Interviewer: The target is a KTSC domain containing protein from Pachyviridae: MNKIEWIPVNSSQIKGIGHDGDLTLYIKFKRKDTVYSYWPIENIQFIEFKDAESIGSYFHQNLKMNKTLVITNESKKNT

The starting antibody Fv, numbered sequentially along its heavy (H:) and light (L:) chains, is: VH: QVQLQQSGPGLVKPSGTLSLTCAVSGASVTDLKMWSWVRQSPGRGLEWIGGIHSSEITHYSPSLKSRVTMSVDQPKNQFSLHLTSVTAADTAVYYCARLGSRRDYWGQGTLVTVSS VL: DIQLTQSPSSLSVSVGDRVTITCRASQAISNRFAWYQQKPGKAPKLLLYAVSSLRSGVPSRFSGSGSGTDFTLTISSLQPEDFATYYCQHLGPETFFGGGTKVEIK

Computed backbone of the complex, before any changes:
Amino acid sequence: MNKIEWIPVNSSQIKGIGHDGDLTLYIKFKRKDTVYSYWPIENIQFIEFKDAESIGSYFHQNLKMNKTLVITNESKKNT
Amino acid sequence: QVQLQQSGPGLVKPSGTLSLTCAVSGASVTDLKMWSWVRQSPGRGLEWIGGIHSSEITHYSPSLKSRVTMSVDQPKNQFSLHLTSVTAADTAVYYCARLGSRRDYWGQGTLVTVSS
Amino acid sequence: DIQLTQSPSSLSVSVGDRVTITCRASQAISNRFAWYQQKPGKAPKLLLYAVSSLRSGVPSRFSGSGSGTDFTLTISSLQPEDFATYYCQHLGPETFFGGGTKVEIK
């Protein structure tokens, strides 16, 4: 697994976010430090997310249950 | 550097199953990427058949989804295509590919002919 | 179900000409929009991604623009190596290609 530069965020649910520099967004949640990946997310959308006034609102409006994305629980993947 | 190497038969009988395999080197199929199959029939353009994510989530072209399956073989670092009930309309050059934002990787192409 | 319609299907042009190829989506789509170049006997090759970004090594005579449903590839001054077929593509869990535009020598 490539190293991800985690950016801490101010959110009730989300601990940090990261992007692999191609098409994969990572979100670390506060509950159990669970990591999910979101594909495909362009780097420009990651910057919009990072710079959003509310990380939680952006997540709920654009990412959570988004059918145009492949969403994977990375904490459940084997090594 | 990432390389995709295709294998599988180039001749399939009508009503049979087309089966192709793509071996990946320079990267792992477990990378968080969509691994795709694309075909190109004579006189037609590129047709995306479907893709399999490294999590084994699949998406198939609506027109082919009833006849298509895809799989990943992690130990062999390979992904595969199966297309059932083939007809002459399935004769095409088949490519495996990793489609990305800044980079794309394509197999060498395999002409598959559906004929008696 | 998204369809991408390219225009024209073919062009007969001369070296030095300005070439414009359009791609129209059946509904508004994201900026994960790409152009591919394909020469006979070869796999397609990524040319532009994210609407207007050139892949490394692609000459600056290629440019892309558009949003929503209408996208354009432009070659400002066609070179001999640019005779090829060009495809638009939208990338997602379901991916779609346009029908192609063959650019031929006049």

Designer: Every structure and outcome here is a computed prediction, with no lab measurement behind it.

Interviewer: What's the verdict on L:R32N, in CDR-L1?

Designer: Predicted to be beneficial, so it enters the parent sequence, our running best. The arginine hydrogen-bonds to the backbone of target Pro40 and lies against Pro40 and Glu42. Asparagine keeps only the Pro40 packing. L:Pro93 leaves Pro40, but L:Ala50 now meets Glu42, and L:Leu91 meets Trp39 and Pro40. The shorter side chain may let those neighbours settle closer.

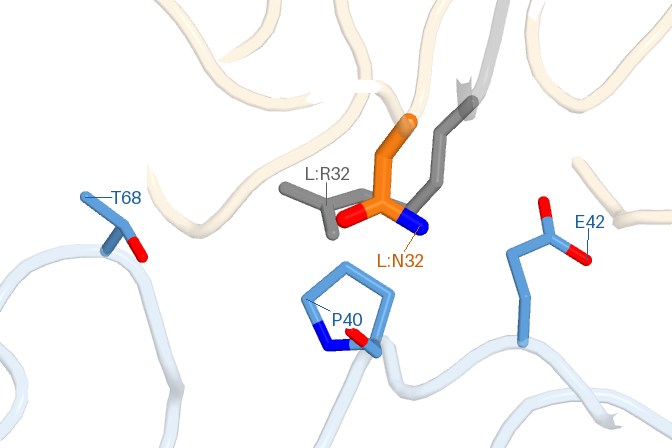
L:R32N beside target Pro40, Glu42 and Thr68, with the old side chain gray, the new one orange and target residues blue. Only one of the repeated predictions is pictured each time, with dashes for its possible hydrogen bonds; only those that persist from model to model count as bonds in the text.

Interviewer: Is the H:M34Y variant a weaker or stronger partner?

Designer: Apparently neither, in the model, so methionine stays. Both side chains rest on target Trp39 from CDR-H1, although with tyrosine, H:Leu32 loses target Thr24, Tyr26 and Glu74. Either a flexible chain or a ring seems able to cover the tryptophan.

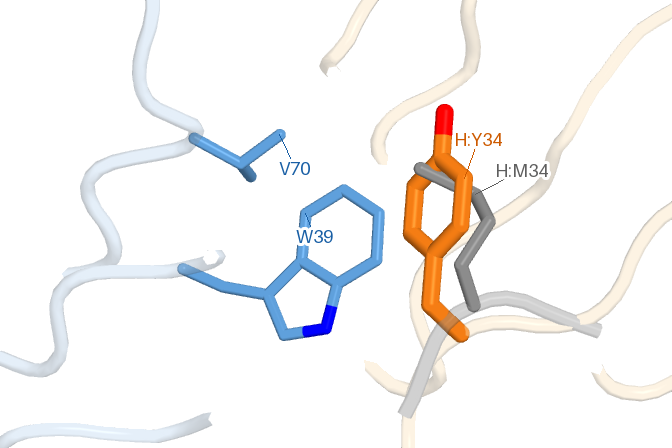
H:M34Y with target Trp39 and Val70.

Interviewer: How would binding shift with L:G92W?

Designer: It is predicted to weaken sharply. This CDR-L3 glycine only grazes target Trp39, Pro40 and Thr68, and with tryptophan the model cannot place the binder reliably. There may be no room for a large ring.

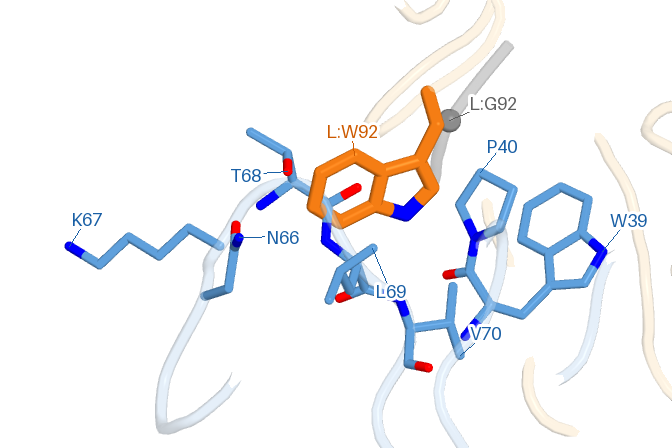
L:G92W laid onto the earlier pose, with target Trp39, Pro40 and Asn66 through Val70.

Interviewer: If we make H:H53V, do we lose affinity?

Designer: Yes, predicted affinity falls. The CDR-H2 histidine lies against target Trp39 and Val70, while the valine variant has no dependable pose. I infer that a short, branched side chain cannot span both as the flat ring does.

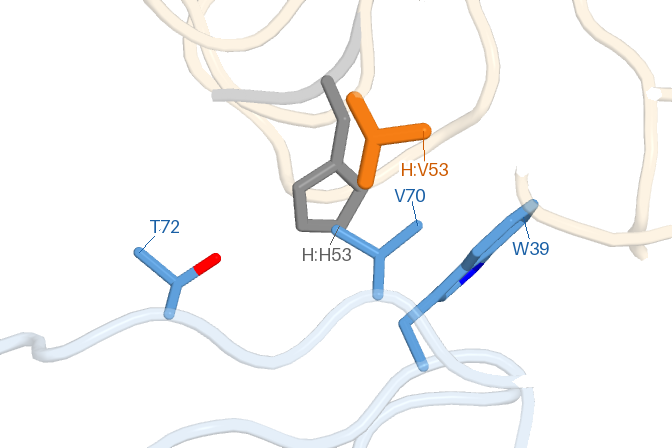
H:H53V with target Trp39, Val70 and Thr72.

Interviewer: Does H:G100Q, in CDR-H3, hurt binding?

Designer: Yes, it is predicted to hurt. Glycine just brushes target Asp22 and Leu23, whereas glutamine presses against Asp22 and hydrogen-bonds to it. H:Ser55 gains target Lys77 and H:His59 gains Val70, but H:Leu32 loses Thr24, H:His53 loses Trp39 and H:Ile57 loses Val70. The new bond may come at the cost of the wider fit.

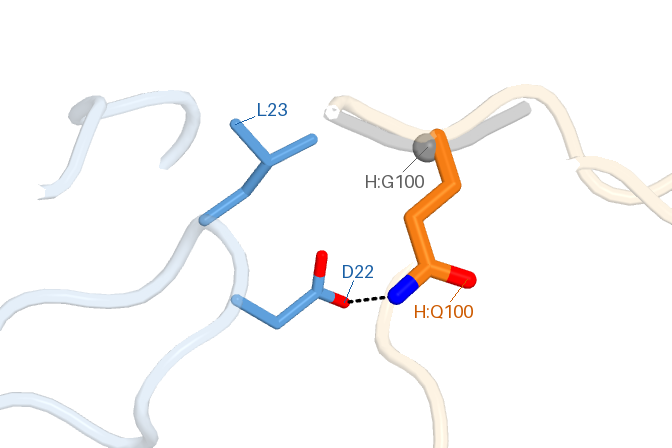
H:G100Q with target Asp22 and Leu23.

Interviewer: With H:I57R, would the binder hold on more firmly?

Designer: No, about as firmly as before in the prediction, so isoleucine stays. Arginine trades this CDR-H2 position's packing on target Val70 for a hydrogen bond to the Ile71 backbone, and H:His53 loses Trp39. The gain and losses may cancel.

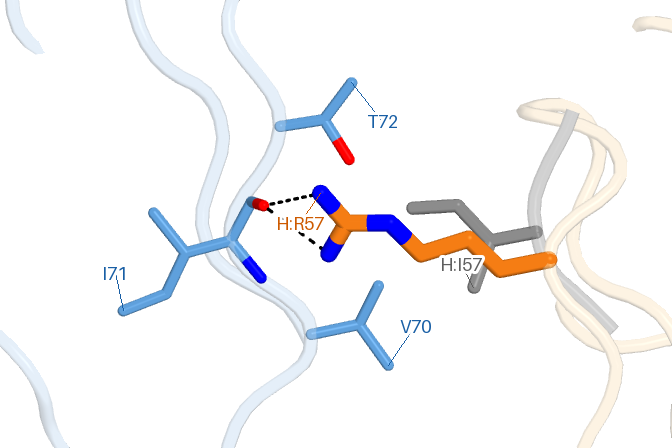
H:I57R with target Val70, Ile71 and Thr72.

Interviewer: Your verdict on L:L91V?

Designer: Highly detrimental, by prediction. The CDR-L3 leucine sits against target Trp39 and Pro40, and valine leaves the binder's placement uncertain. Both are hydrophobic, so leucine's extra reach or its shape probably matters.

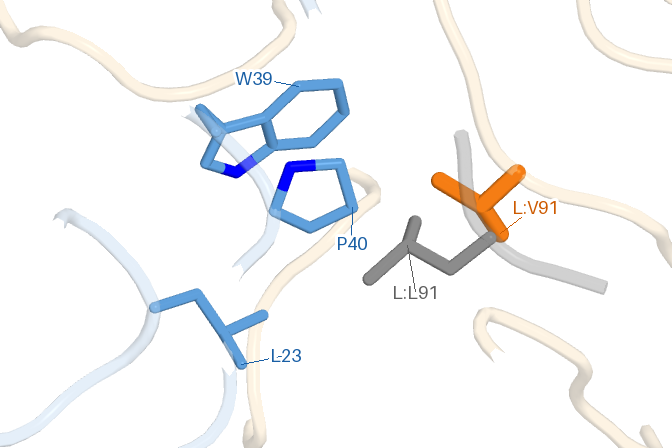
L:L91V with target Leu23, Trp39 and Pro40.

Interviewer: Does H:S101L make a weaker or stronger partner?

Designer: Much weaker, the model suggests. This CDR-H3 serine touches target Leu23, and its backbone hydrogen-bonds to Asp22. Pairing leucine with leucine sounds attractive, yet no credible complex emerges, perhaps because the extra bulk crowds the loop.

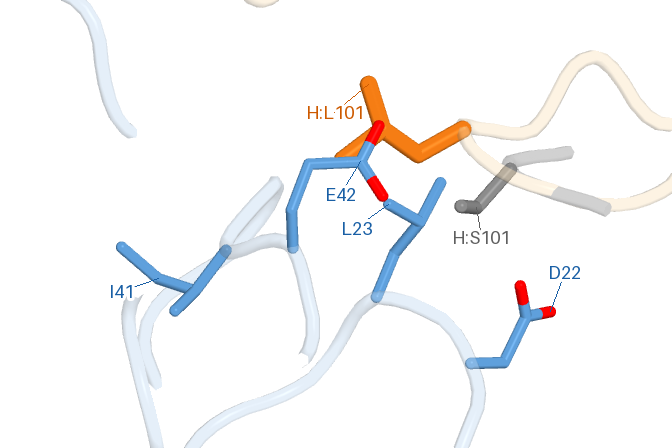
H:S101L laid onto the earlier pose, with target Asp22, Leu23, Ile41 and Glu42.

Interviewer: And how would binding shift with H:S101R?

Designer: It is expected to weaken greatly. Arginine could in principle pair with target Asp22 or Glu42, but serine's contacts give way to an unresolved pose. With both a greasy and a charged replacement faring badly, size is the likelier problem.

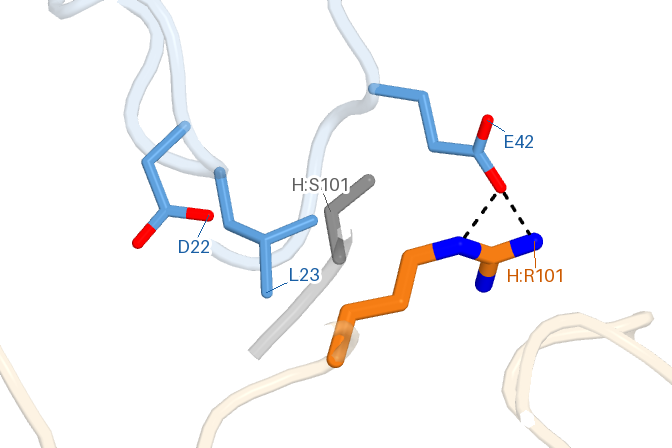
H:S101R with target Asp22, Leu23 and Glu42.

Interviewer: Do we lose affinity with H:G100A?

Designer: Yes, computed affinity drops. Alanine skims target Asp22 and Leu23 just as glycine does, but H:Leu32 loses Thr24 and L:Leu91 loses Pro40. Since even a methyl group has a cost, the loop may need a backbone shape that glycine adopts most easily.

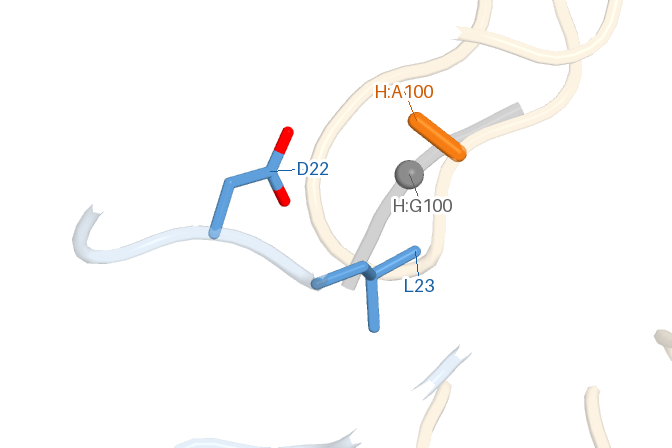
H:G100A with target Asp22 and Leu23.

Interviewer: Does L:G92H hurt binding?

Designer: Yes, badly, according to the prediction. Glycine's glancing approach to target Trp39, Pro40 and Thr68 is replaced by no trustworthy pose. Histidine is smaller and more polar than tryptophan yet fares similarly, suggesting tight space or a need for glycine's flexibility.

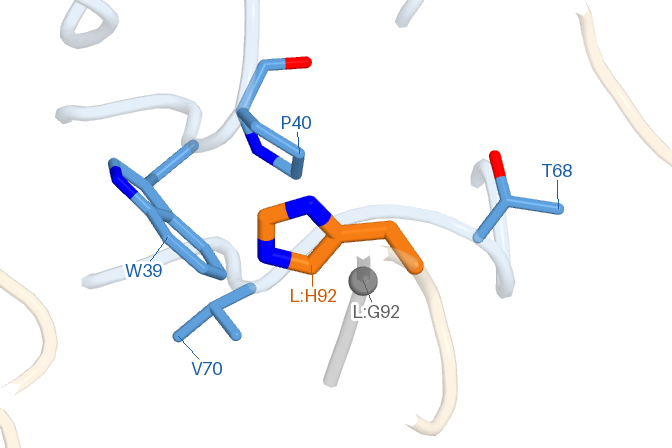
L:G92H laid onto the earlier pose, with target Trp39, Pro40, Thr68 and Val70.

Interviewer: Would H:E56W give a firmer hold?

Designer: No, the modelled hold is about the same, and glutamate stays. It touches target Lys77 from CDR-H2, while tryptophan finds no lasting partner. H:Ile57 also loses Val70 and L:Leu91 loses Pro40. The contacts don't explain why those losses cost so little.

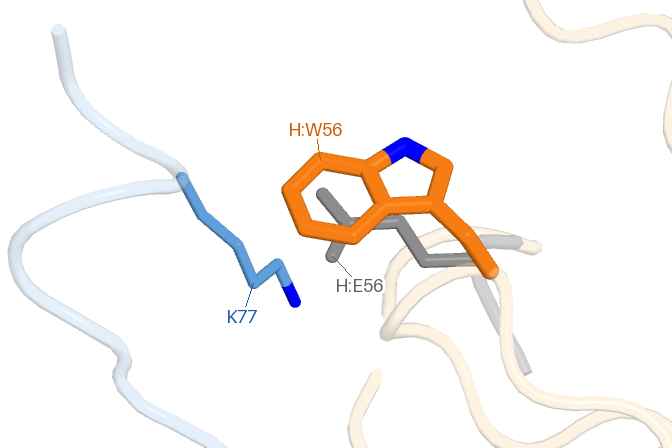
H:E56W with target Lys77.

Interviewer: What's the verdict on H:G100M?

Designer: Predicted to be severely detrimental. Where glycine lightly meets target Asp22 and Leu23, methionine leaves the model unsure how the proteins fit together. Small, polar and hydrophobic replacements all lose to glycine, which supports the idea that this position is best without a side chain.

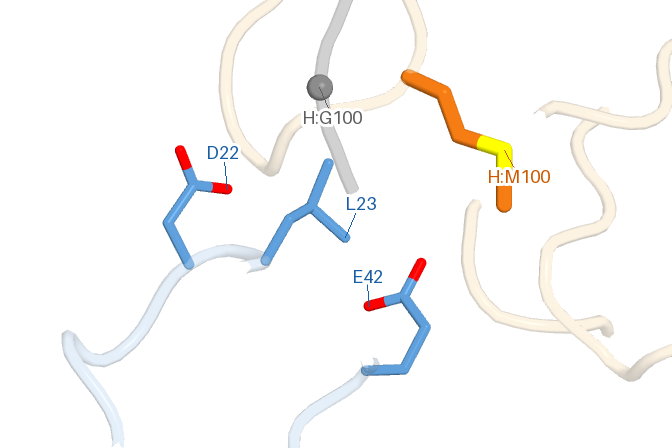
H:G100M with target Asp22, Leu23 and Glu42.

Interviewer: Is the L:N31F variant weaker or stronger?

Designer: Stronger, it appears from the model, and the swap joins the parent sequence. The CDR-L1 asparagine has no consistent target contact. Phenylalanine lies against Glu42 and the helix residues Ile44, Gln45 and Glu48, probably covering the isoleucine and the carbon stems of its polar neighbours. That seems to outweigh H:Leu32 losing target Thr24 and Glu74, and H:Lys33 losing its salt bridge to Asp20.

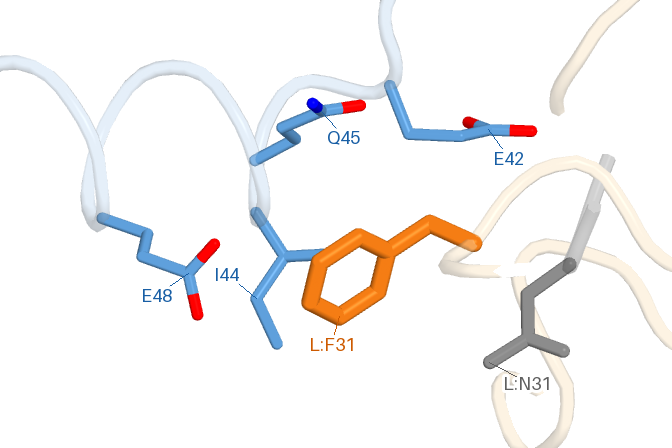
L:N31F with target Glu42, Ile44, Gln45 and Glu48.

Interviewer: How would binding shift if the binder took on H:H59F?

Designer: It is predicted to strengthen, so we keep this too. The CDR-H2 histidine hardly reaches target Val70, whereas phenylalanine rests against it and H:Ile57 gives up that contact. A nonpolar ring is plausibly a better cover for this strand's valine.

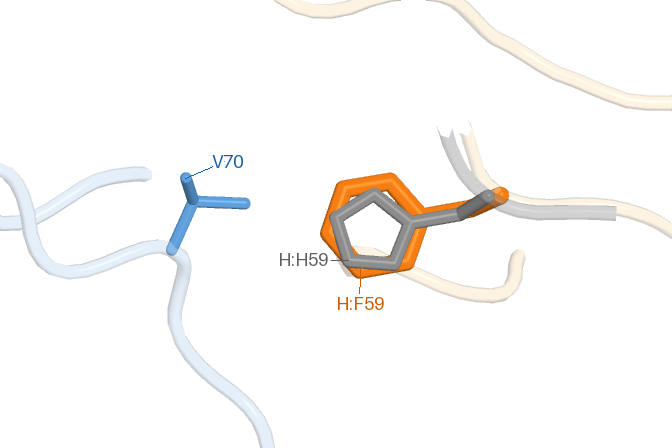
H:H59F with target Val70.

Interviewer: If we make H:S101G, do we lose affinity?

Designer: No, we are predicted to gain it, and the swap is kept. In the current parent sequence, serine touches target Leu23 and hydrogen-bonds to Glu42; glycine only grazes both. Contacts alone don't explain the gain, but given the leucine and arginine results, less bulk or a freer backbone may help the loop fit.

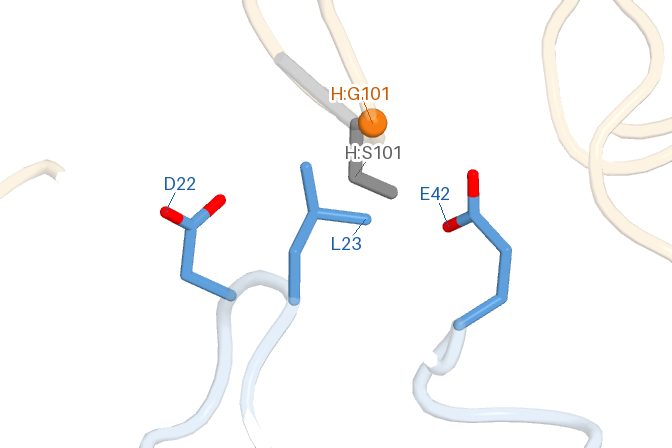
H:S101G with target Asp22, Leu23 and Glu42.

Interviewer: Which design comes out best overall?

Designer: The one carrying L:R32N, L:N31F, H:H59F and H:S101G. It has a confidently modelled interface and is predicted to bind far better than the start: VH: QVQLQQSGPGLVKPSGTLSLTCAVSGASVTDLKMWSWVRQSPGRGLEWIGGIHSSEITFYSPSLKSRVTMSVDQPKNQFSLHLTSVTAADTAVYYCARLGGRRDYWGQGTLVTVSS VL: DIQLTQSPSSLSVSVGDRVTITCRASQAISFNFAWYQQKPGKAPKLLLYAVSSLRSGVPSRFSGSGSGTDFTLTISSLQPEDFATYYCQHLGPETFFGGGTKVEIK

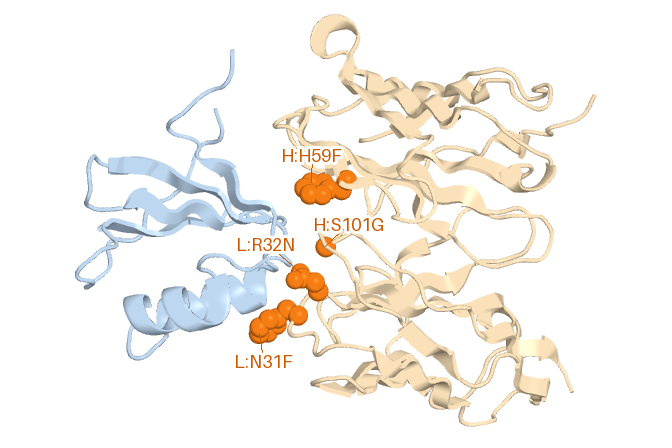
The final complex, with the target pale blue, the binder pale orange and side chains that differ from the start as orange spheres.

Interviewer: So what does this target want from a binder?

Designer: The predictions favor close, largely nonpolar packing on its Trp39, Pro40 and Val70. In the final model, H:Met34 and H:Lys33 meet Trp39, L:Leu91 spans Trp39 and Pro40, and the rings of H:His53 and H:Phe59 cover Val70. L:Pro93 lies along Thr68 to Val70. An aromatic ring at L:31 extends the interface onto the Ile44 helix, and a compact asparagine beside it at L:32 packs on Pro40, bonding to its backbone in the final pose.

Polar contacts complete the site: H:Arg98 forms a salt bridge with target Asp22, H:Arg102 hydrogen-bonds to the Gly21 backbone, and H:Lys33 to Tyr26, though no round swaps these binder residues.

The predictions also favor glycine at H:100, H:101 and L:92, while H:34, H:56 and H:57 each tolerate the one alternative tried. They argue against shortening L:Leu91 or H:His53 to valine, and against adding bulk at those glycines, even where it offers a hydrogen bond or a complementary charge.